Nanobody substitutions against an ArsR family transcriptional regulator

The target was an ArsR family transcriptional regulator from Geobacteraceae, or possibly one domain of it.

Target sequence: MDSHKSIAHLLKILGHPIRLKILLSMVNESKSVKNISEYLGLKQTTVSKHVALLKMNGIIEGKRNSSAMHYAIINSQAKKLINSLVCNTTQTNNVI

Starting nanobody (VHH): EVQLVESGGGLVQAGESLRLSCAASGSTLPFIYRGWYRQPPGKQREGVAAIVLNLPPDYAESVKGRFAISKANAKNTVYLQMNSLRPEDTAVYYCKVDNLRGSYWGQGTQVTVSS

Co-folded model of the target and the binder:
């Protein structure tokens, strides 16, 4: 169940450095809490707390992948924002 | 397509420093992620340090204050400065980078810290 949220609410949730890094970690593939923890160098308890908040707000969803729950971004506005960050910060001068 | 070559490993005494380098070649896409992992003898590989885009780095608790990750975009190189080394830092160190196309790993470089 994905509840609708205003764009302002979405930006508030994404505006935390750890949550932003967690979402960026999923751009290419879904990841478990353990994968994210190792990827970012953060404690699993810290990652789990922020993953739970992202899931509760309908931004990510977990699927069981044989041995563990793996999370991916499901909110379309969150996907667009994250992709925009990747494009804008990885280019030297891109004005549209 | 992206090839990573780590260097800078070796044998050192406890308390000494090493600087690891990871040079990337073959990439036409910018990196989203640059990180270091390590695999201690007989243990699972674990994350050590990471840079996501241009955001501030993150570190495993066991290395905070002793290790520093940095990057040189012009050289497509990521570094790991390892200070105040301890015997428990002994491991094979791997660099990893991600771009929009995929994830790529280095071959690994051995770091051995003797007492």

The site comprised target Leu20, Lys21, Leu24, Val27, Lys34, Glu38, Tyr39, Leu40, Asn83, Leu85 and Val86 in helices, and Asn28, Gly41, Leu42, Lys43, Thr89 and Thr90 in loops. Numbering is sequential along each chain, not by an antibody scheme. All structures and outcomes here were computed, not measured. Each design was compared with its parent, the best design up to that point.

Once p.Val52Phe was in CDR2, predicted affinity was far lower. The valine had rested against target Lys21 and Leu24, and the variant could not be placed reliably on the target. The aromatic ring was probably too large for the space beside that helix.

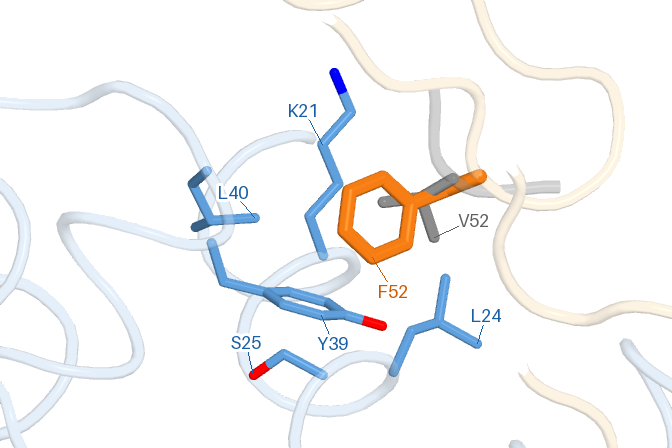
The p.Val52Phe substitution near target Lys21 and Leu24, with the old side chain gray, the new one orange and target residues blue. Only one of the repeated predictions is pictured each time, with dashes for its possible hydrogen bonds; a bond that most other predictions lack is treated as absent in the text.

With p.Gly102Ala swapped into CDR3, the nanobody was predicted to bind much like the parent. Both residues only grazed target Asn28. Binder Ile32 and Leu100 picked up contacts with target Val27, without evident benefit, and the substitution was not kept.

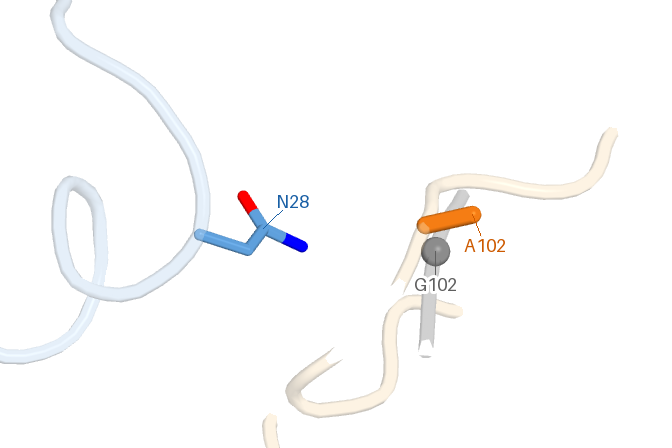
The p.Gly102Ala substitution beside target Asn28.

Introducing p.Phe31His into CDR1 left computed affinity about the same. Either ring merely brushed target Thr90, suggesting a peripheral position. The contact between binder Glu61 and target Lys43 disappeared at no apparent cost. Phe31 stayed.

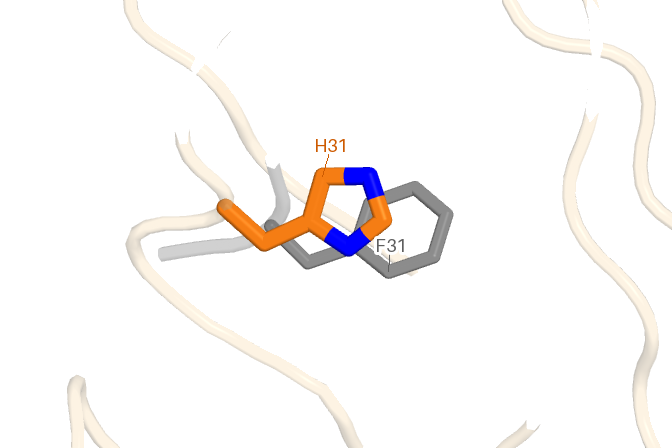
Close-up of p.Phe31His, with no target residue near enough to draw.

Next to the parent, the p.Asn54Asp variant was predicted to bind about equally well. This CDR2 position lost a marginal contact with target Thr89, while binder Ile32 gained one with target Val27. The new charge probably lay too far out to matter, and it was not carried forward.

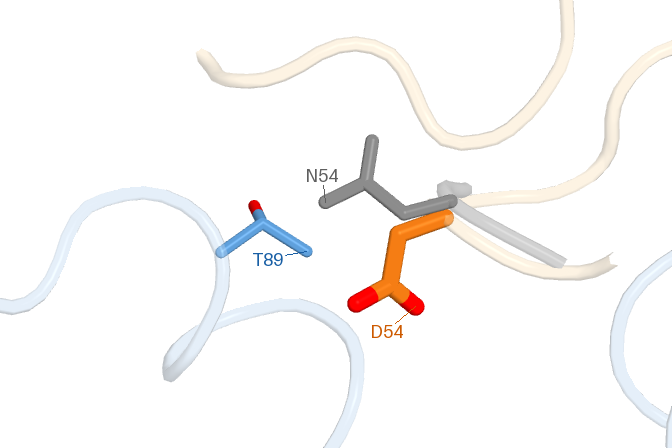
The p.Asn54Asp substitution with target Thr89.

Once p.Asp98Leu was in CDR3, modelled affinity was much lower. The aspartate had lain against target Tyr39 and hydrogen-bonded to it. Leucine's side chain cannot make that bond, which may explain why no dependable complex emerged.

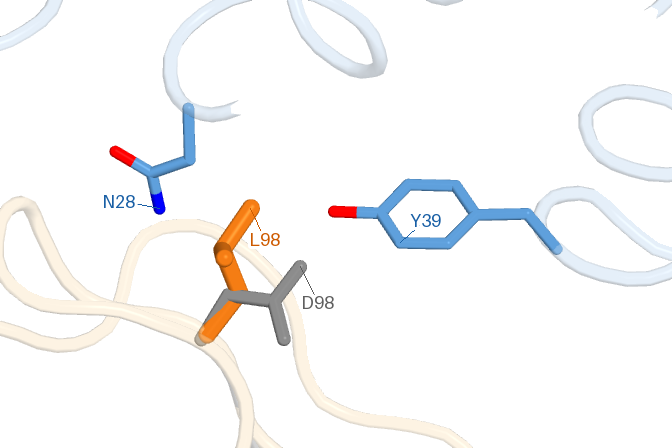
The p.Asp98Leu variant overlaid on the parent's pose, near target Asn28 and Tyr39.

Swapping in p.Asp98Asn gave a far weaker predicted binder, with no trustworthy binding arrangement. Asparagine is about the size of aspartate and can still form hydrogen bonds, but it is neutral. Together with the leucine result, this suggested that the charged carboxylate, a strong acceptor for the hydroxyl of target Tyr39, was what mattered.

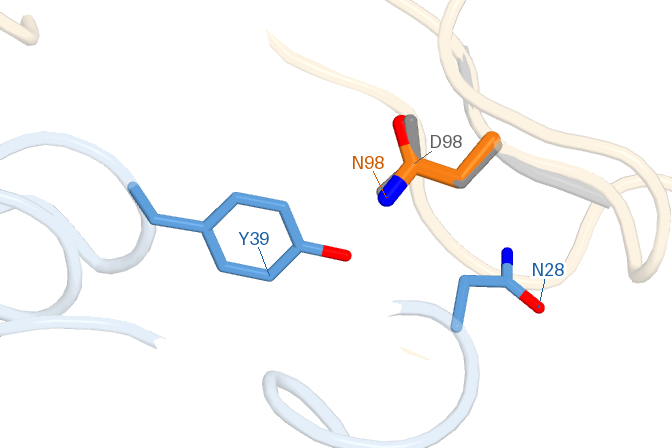
The p.Asp98Asn variant overlaid on the parent's pose, with target Asn28 and Tyr39.

Introducing p.Tyr33Met into CDR1 sharply decreased predicted affinity. The binder's tyrosine had pressed against target Tyr39 and hydrogen-bonded to its backbone. The variant's placement was uncertain, plausibly because methionine offers neither a rigid ring nor a hydroxyl.

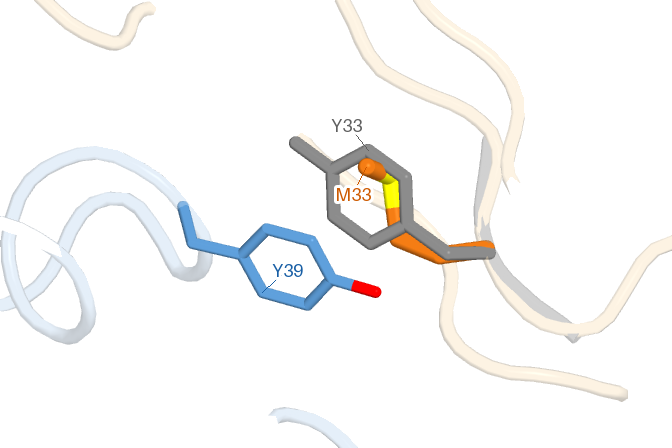
The p.Tyr33Met variant superimposed on the parent's pose beside target Tyr39.

Next to the parent, the p.Leu100Phe variant was predicted to bind worse. This CDR3 leucine had contacted target Val86, and phenylalanine reached both Val86 and Val27. The contacts did not explain the decline, though they showed that extra hydrophobic contact need not help.

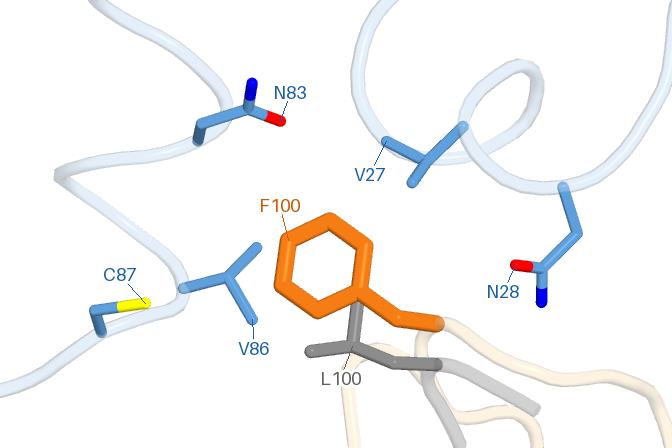
The p.Leu100Phe substitution among target Val27, Asn28, Asn83 and Val86.

With p.Tyr59Met in CDR2, expected affinity was essentially unchanged. Tyrosine had skimmed target Leu40 and Gly41, and methionine skimmed only Gly41, so the ring seemed to contribute little. Binder Ile32 gained contacts with target Leu24 and Val27, but the starting design remained the parent.

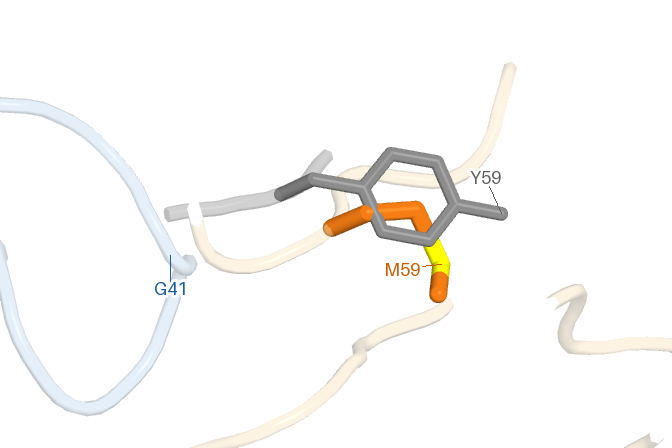
The p.Tyr59Met substitution next to target Gly41.

With p.Tyr33Phe swapped in, the nanobody ended up a much weaker binder in the prediction, and its position on the target was unresolved. Phenylalanine keeps the ring and removes only the hydroxyl. This pointed to the hydrogen bond with the backbone of target Tyr39 as the feature that both replacements of Tyr33 had lacked.

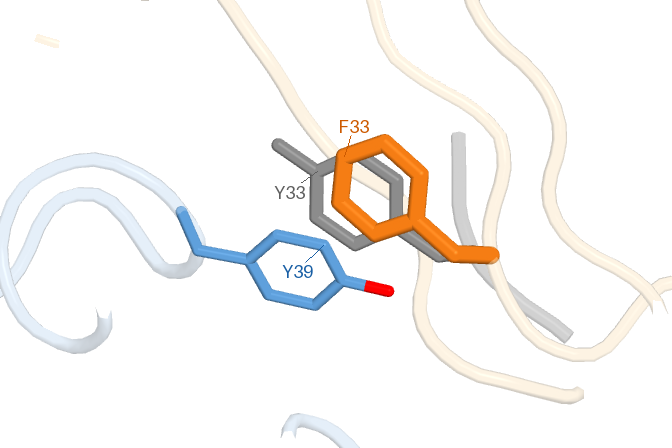
Close-up of p.Tyr33Phe and target Tyr39.

Introducing p.Leu55Gln into CDR2 greatly decreased computed affinity. Leucine had sat against target Leu20 and Lys21, whereas glutamine yielded no reliable complex. A polar amide was probably a poor match for a surface formed by a leucine and the hydrocarbon stem of a lysine.

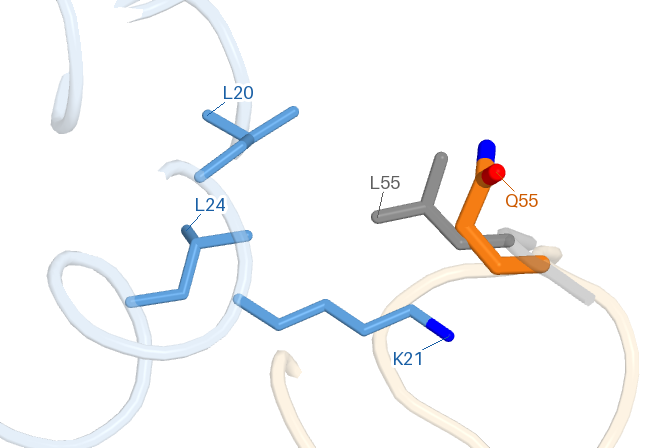
The p.Leu55Gln substitution near target Leu20, Lys21 and Leu24.

Compared with the parent, the p.Ala50Glu variant was predicted to bind far worse. The small CDR2 alanine had been tucked against target Leu40, and the variant had no well-defined binding mode. Glutamate likely brought both excess bulk and an unpaired charge into a tight, nonpolar spot.

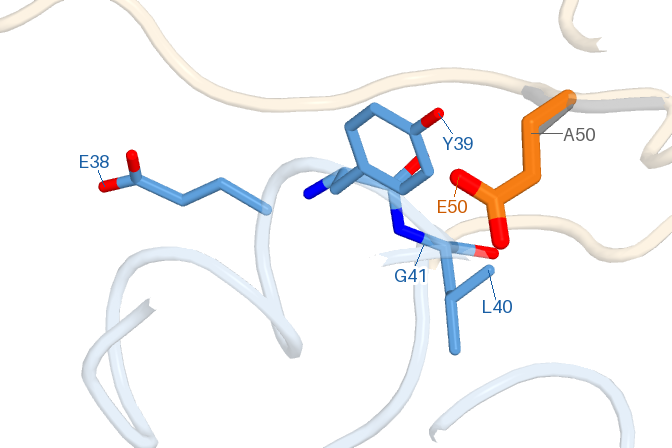
The p.Ala50Glu variant overlaid on the parent's pose, by target Glu38, Tyr39, Leu40 and Gly41.

Once p.Asp58Thr was in CDR2, predicted affinity was higher. Aspartate had contacted target Lys21 and Leu42 and formed a salt bridge with the lysine. Threonine kept the packing but traded the salt bridge for a hydrogen bond to the backbone of target Leu40, while binder Ile32 lost its contact with target Val86. A neutral hydroxyl costs less to remove from water than a carboxylate, which may have made the trade favorable. This design became the parent.

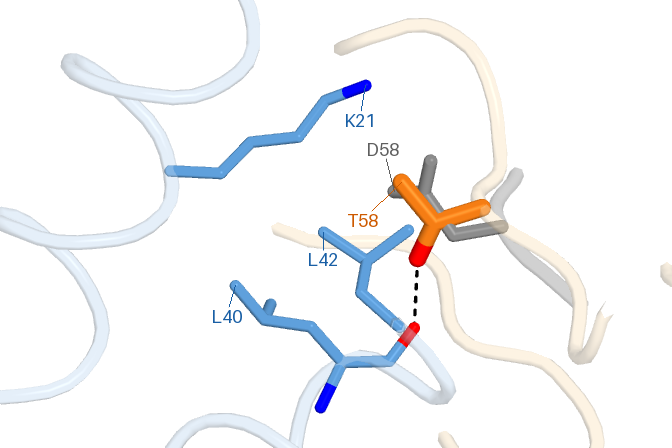
The p.Asp58Thr substitution with target Lys21, Leu40 and Leu42.

Swapping p.Val52Trp into the new parent produced a far weaker predicted binder. Valine's fit against target Lys21 and Leu24 gave way to a complex that could not be modelled with confidence. As with phenylalanine at this position, crowding was the likely cause.

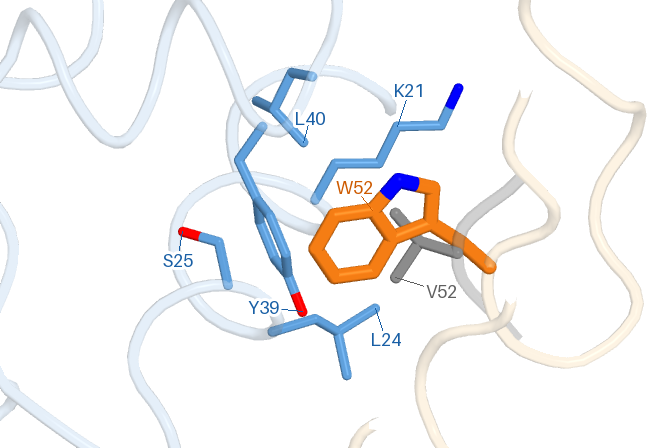
The p.Val52Trp substitution among target Lys21, Leu24, Tyr39 and Leu40.

Introducing p.Leu55Val decreased modelled affinity by a wide margin. Valine still met target Lys21 but no longer reached Leu20. Taken with the glutamine result, this suggested that the position needed leucine's length as well as its nonpolar character.

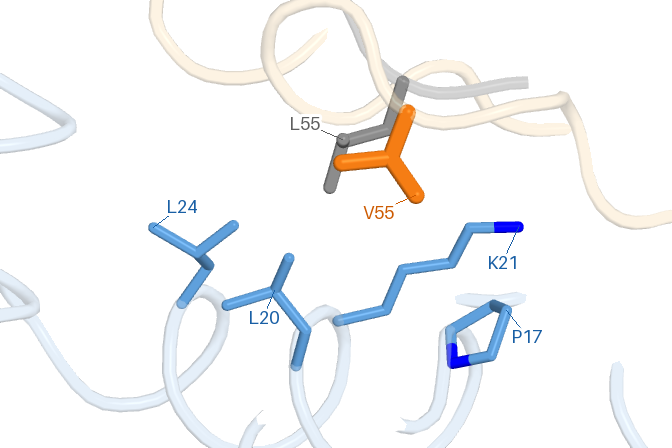
The p.Leu55Val substitution beside target Pro17, Leu20, Lys21 and Leu24.

Next to the parent, the p.Leu100Arg variant was predicted to bind better. In this parent, the leucine only lightly touched target Val27, Asn28 and Val86. Arginine hydrogen-bonded to Asn28 and the backbone of Val27 while lying against Val86, and binder Ile32 regained its own contact with Val86. A long hydrocarbon stem ending in hydrogen-bond donors apparently suited this mixed surface better than the nonpolar leucine or phenylalanine. The design became the parent, retaining Thr58.

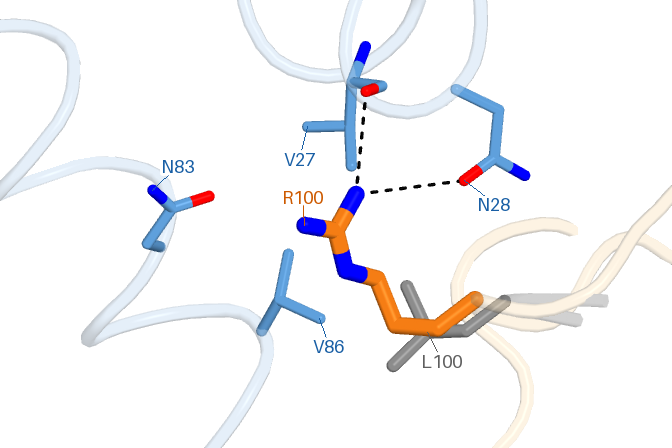
The p.Leu100Arg substitution among target Val27, Asn28, Asn83 and Val86.

Once p.Phe31Leu was in CDR1, predicted affinity was about unchanged. Neither residue made a persistent contact with the target, in keeping with the earlier tolerance of histidine there. The substitution was not kept.

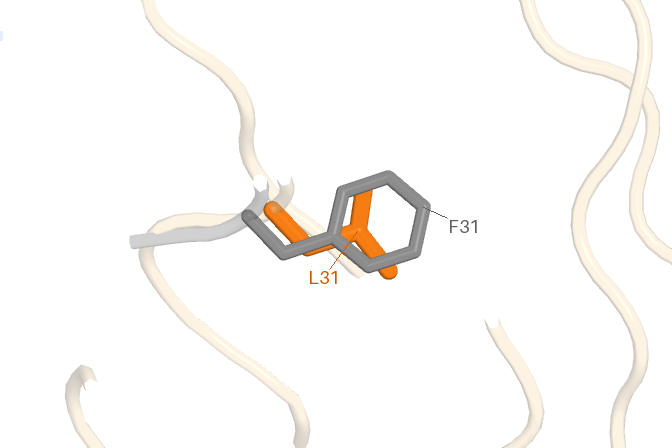
Close-up of p.Phe31Leu, with no target residue within drawing range.

With p.Lys96Glu swapped into CDR3, the nanobody ended up a far weaker predicted binder, lacking a credible placement. Lysine had only grazed target Tyr39, so direct contacts did not explain the loss. One possibility is that reversing the charge disturbed nearby binder Asp98 or the shape of the loop.

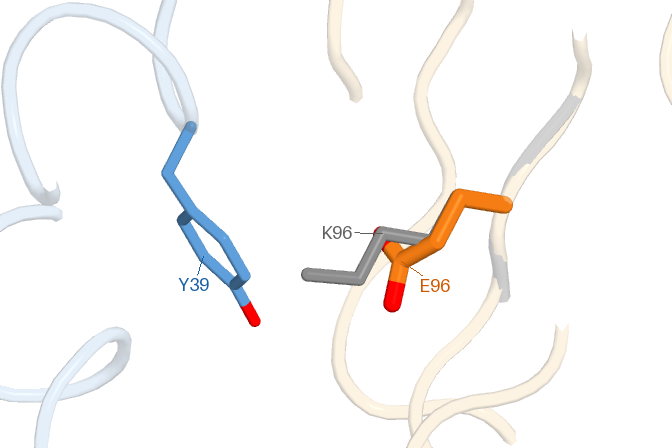
The p.Lys96Glu variant superimposed on the parent's pose near target Tyr39.

The best design overall was p.Asp58Thr/p.Leu100Arg. It was predicted to bind far better than the starting nanobody, and its interface was modelled with confidence.

Final sequence: EVQLVESGGGLVQAGESLRLSCAASGSTLPFIYRGWYRQPPGKQREGVAAIVLNLPPTYAESVKGRFAISKANAKNTVYLQMNSLRPEDTAVYYCKVDNRRGSYWGQGTQVTVSS

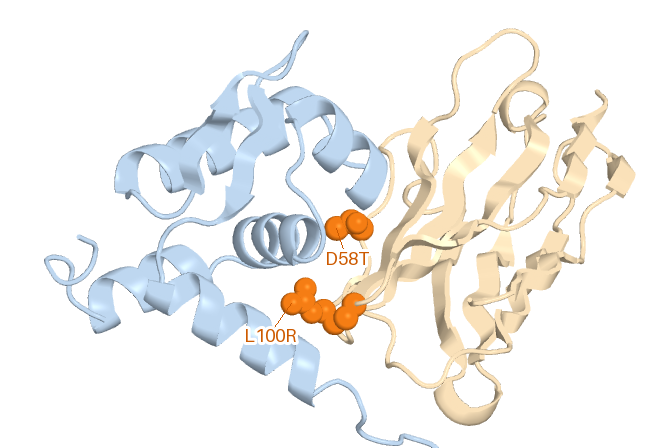
The whole final complex, with the target pale blue, the binder pale orange and the p.Asp58Thr/p.Leu100Arg side chains as orange spheres.

The predictions favored a binder that held target Tyr39 with a tyrosine hydroxyl at position 33 and an aspartate at 98. Against target Leu20, Lys21, Leu24 and Leu40, they favored closely sized nonpolar side chains in CDR2: alanine at 50, valine at 52 and leucine at 55. Both gains came from residues that combined packing with a hydrogen bond to the target backbone, threonine at 58 reaching target Leu40 and arginine at 100 reaching target Val27. Binder positions 31, 54, 59 and 102 tolerated the substitutions tried but offered no gain. The predictions argued against aromatic bulk at 52 or 100, glutamate at 50 or 96, a shorter or polar side chain at 55, and removing either the hydroxyl at 33 or the carboxylate at 98.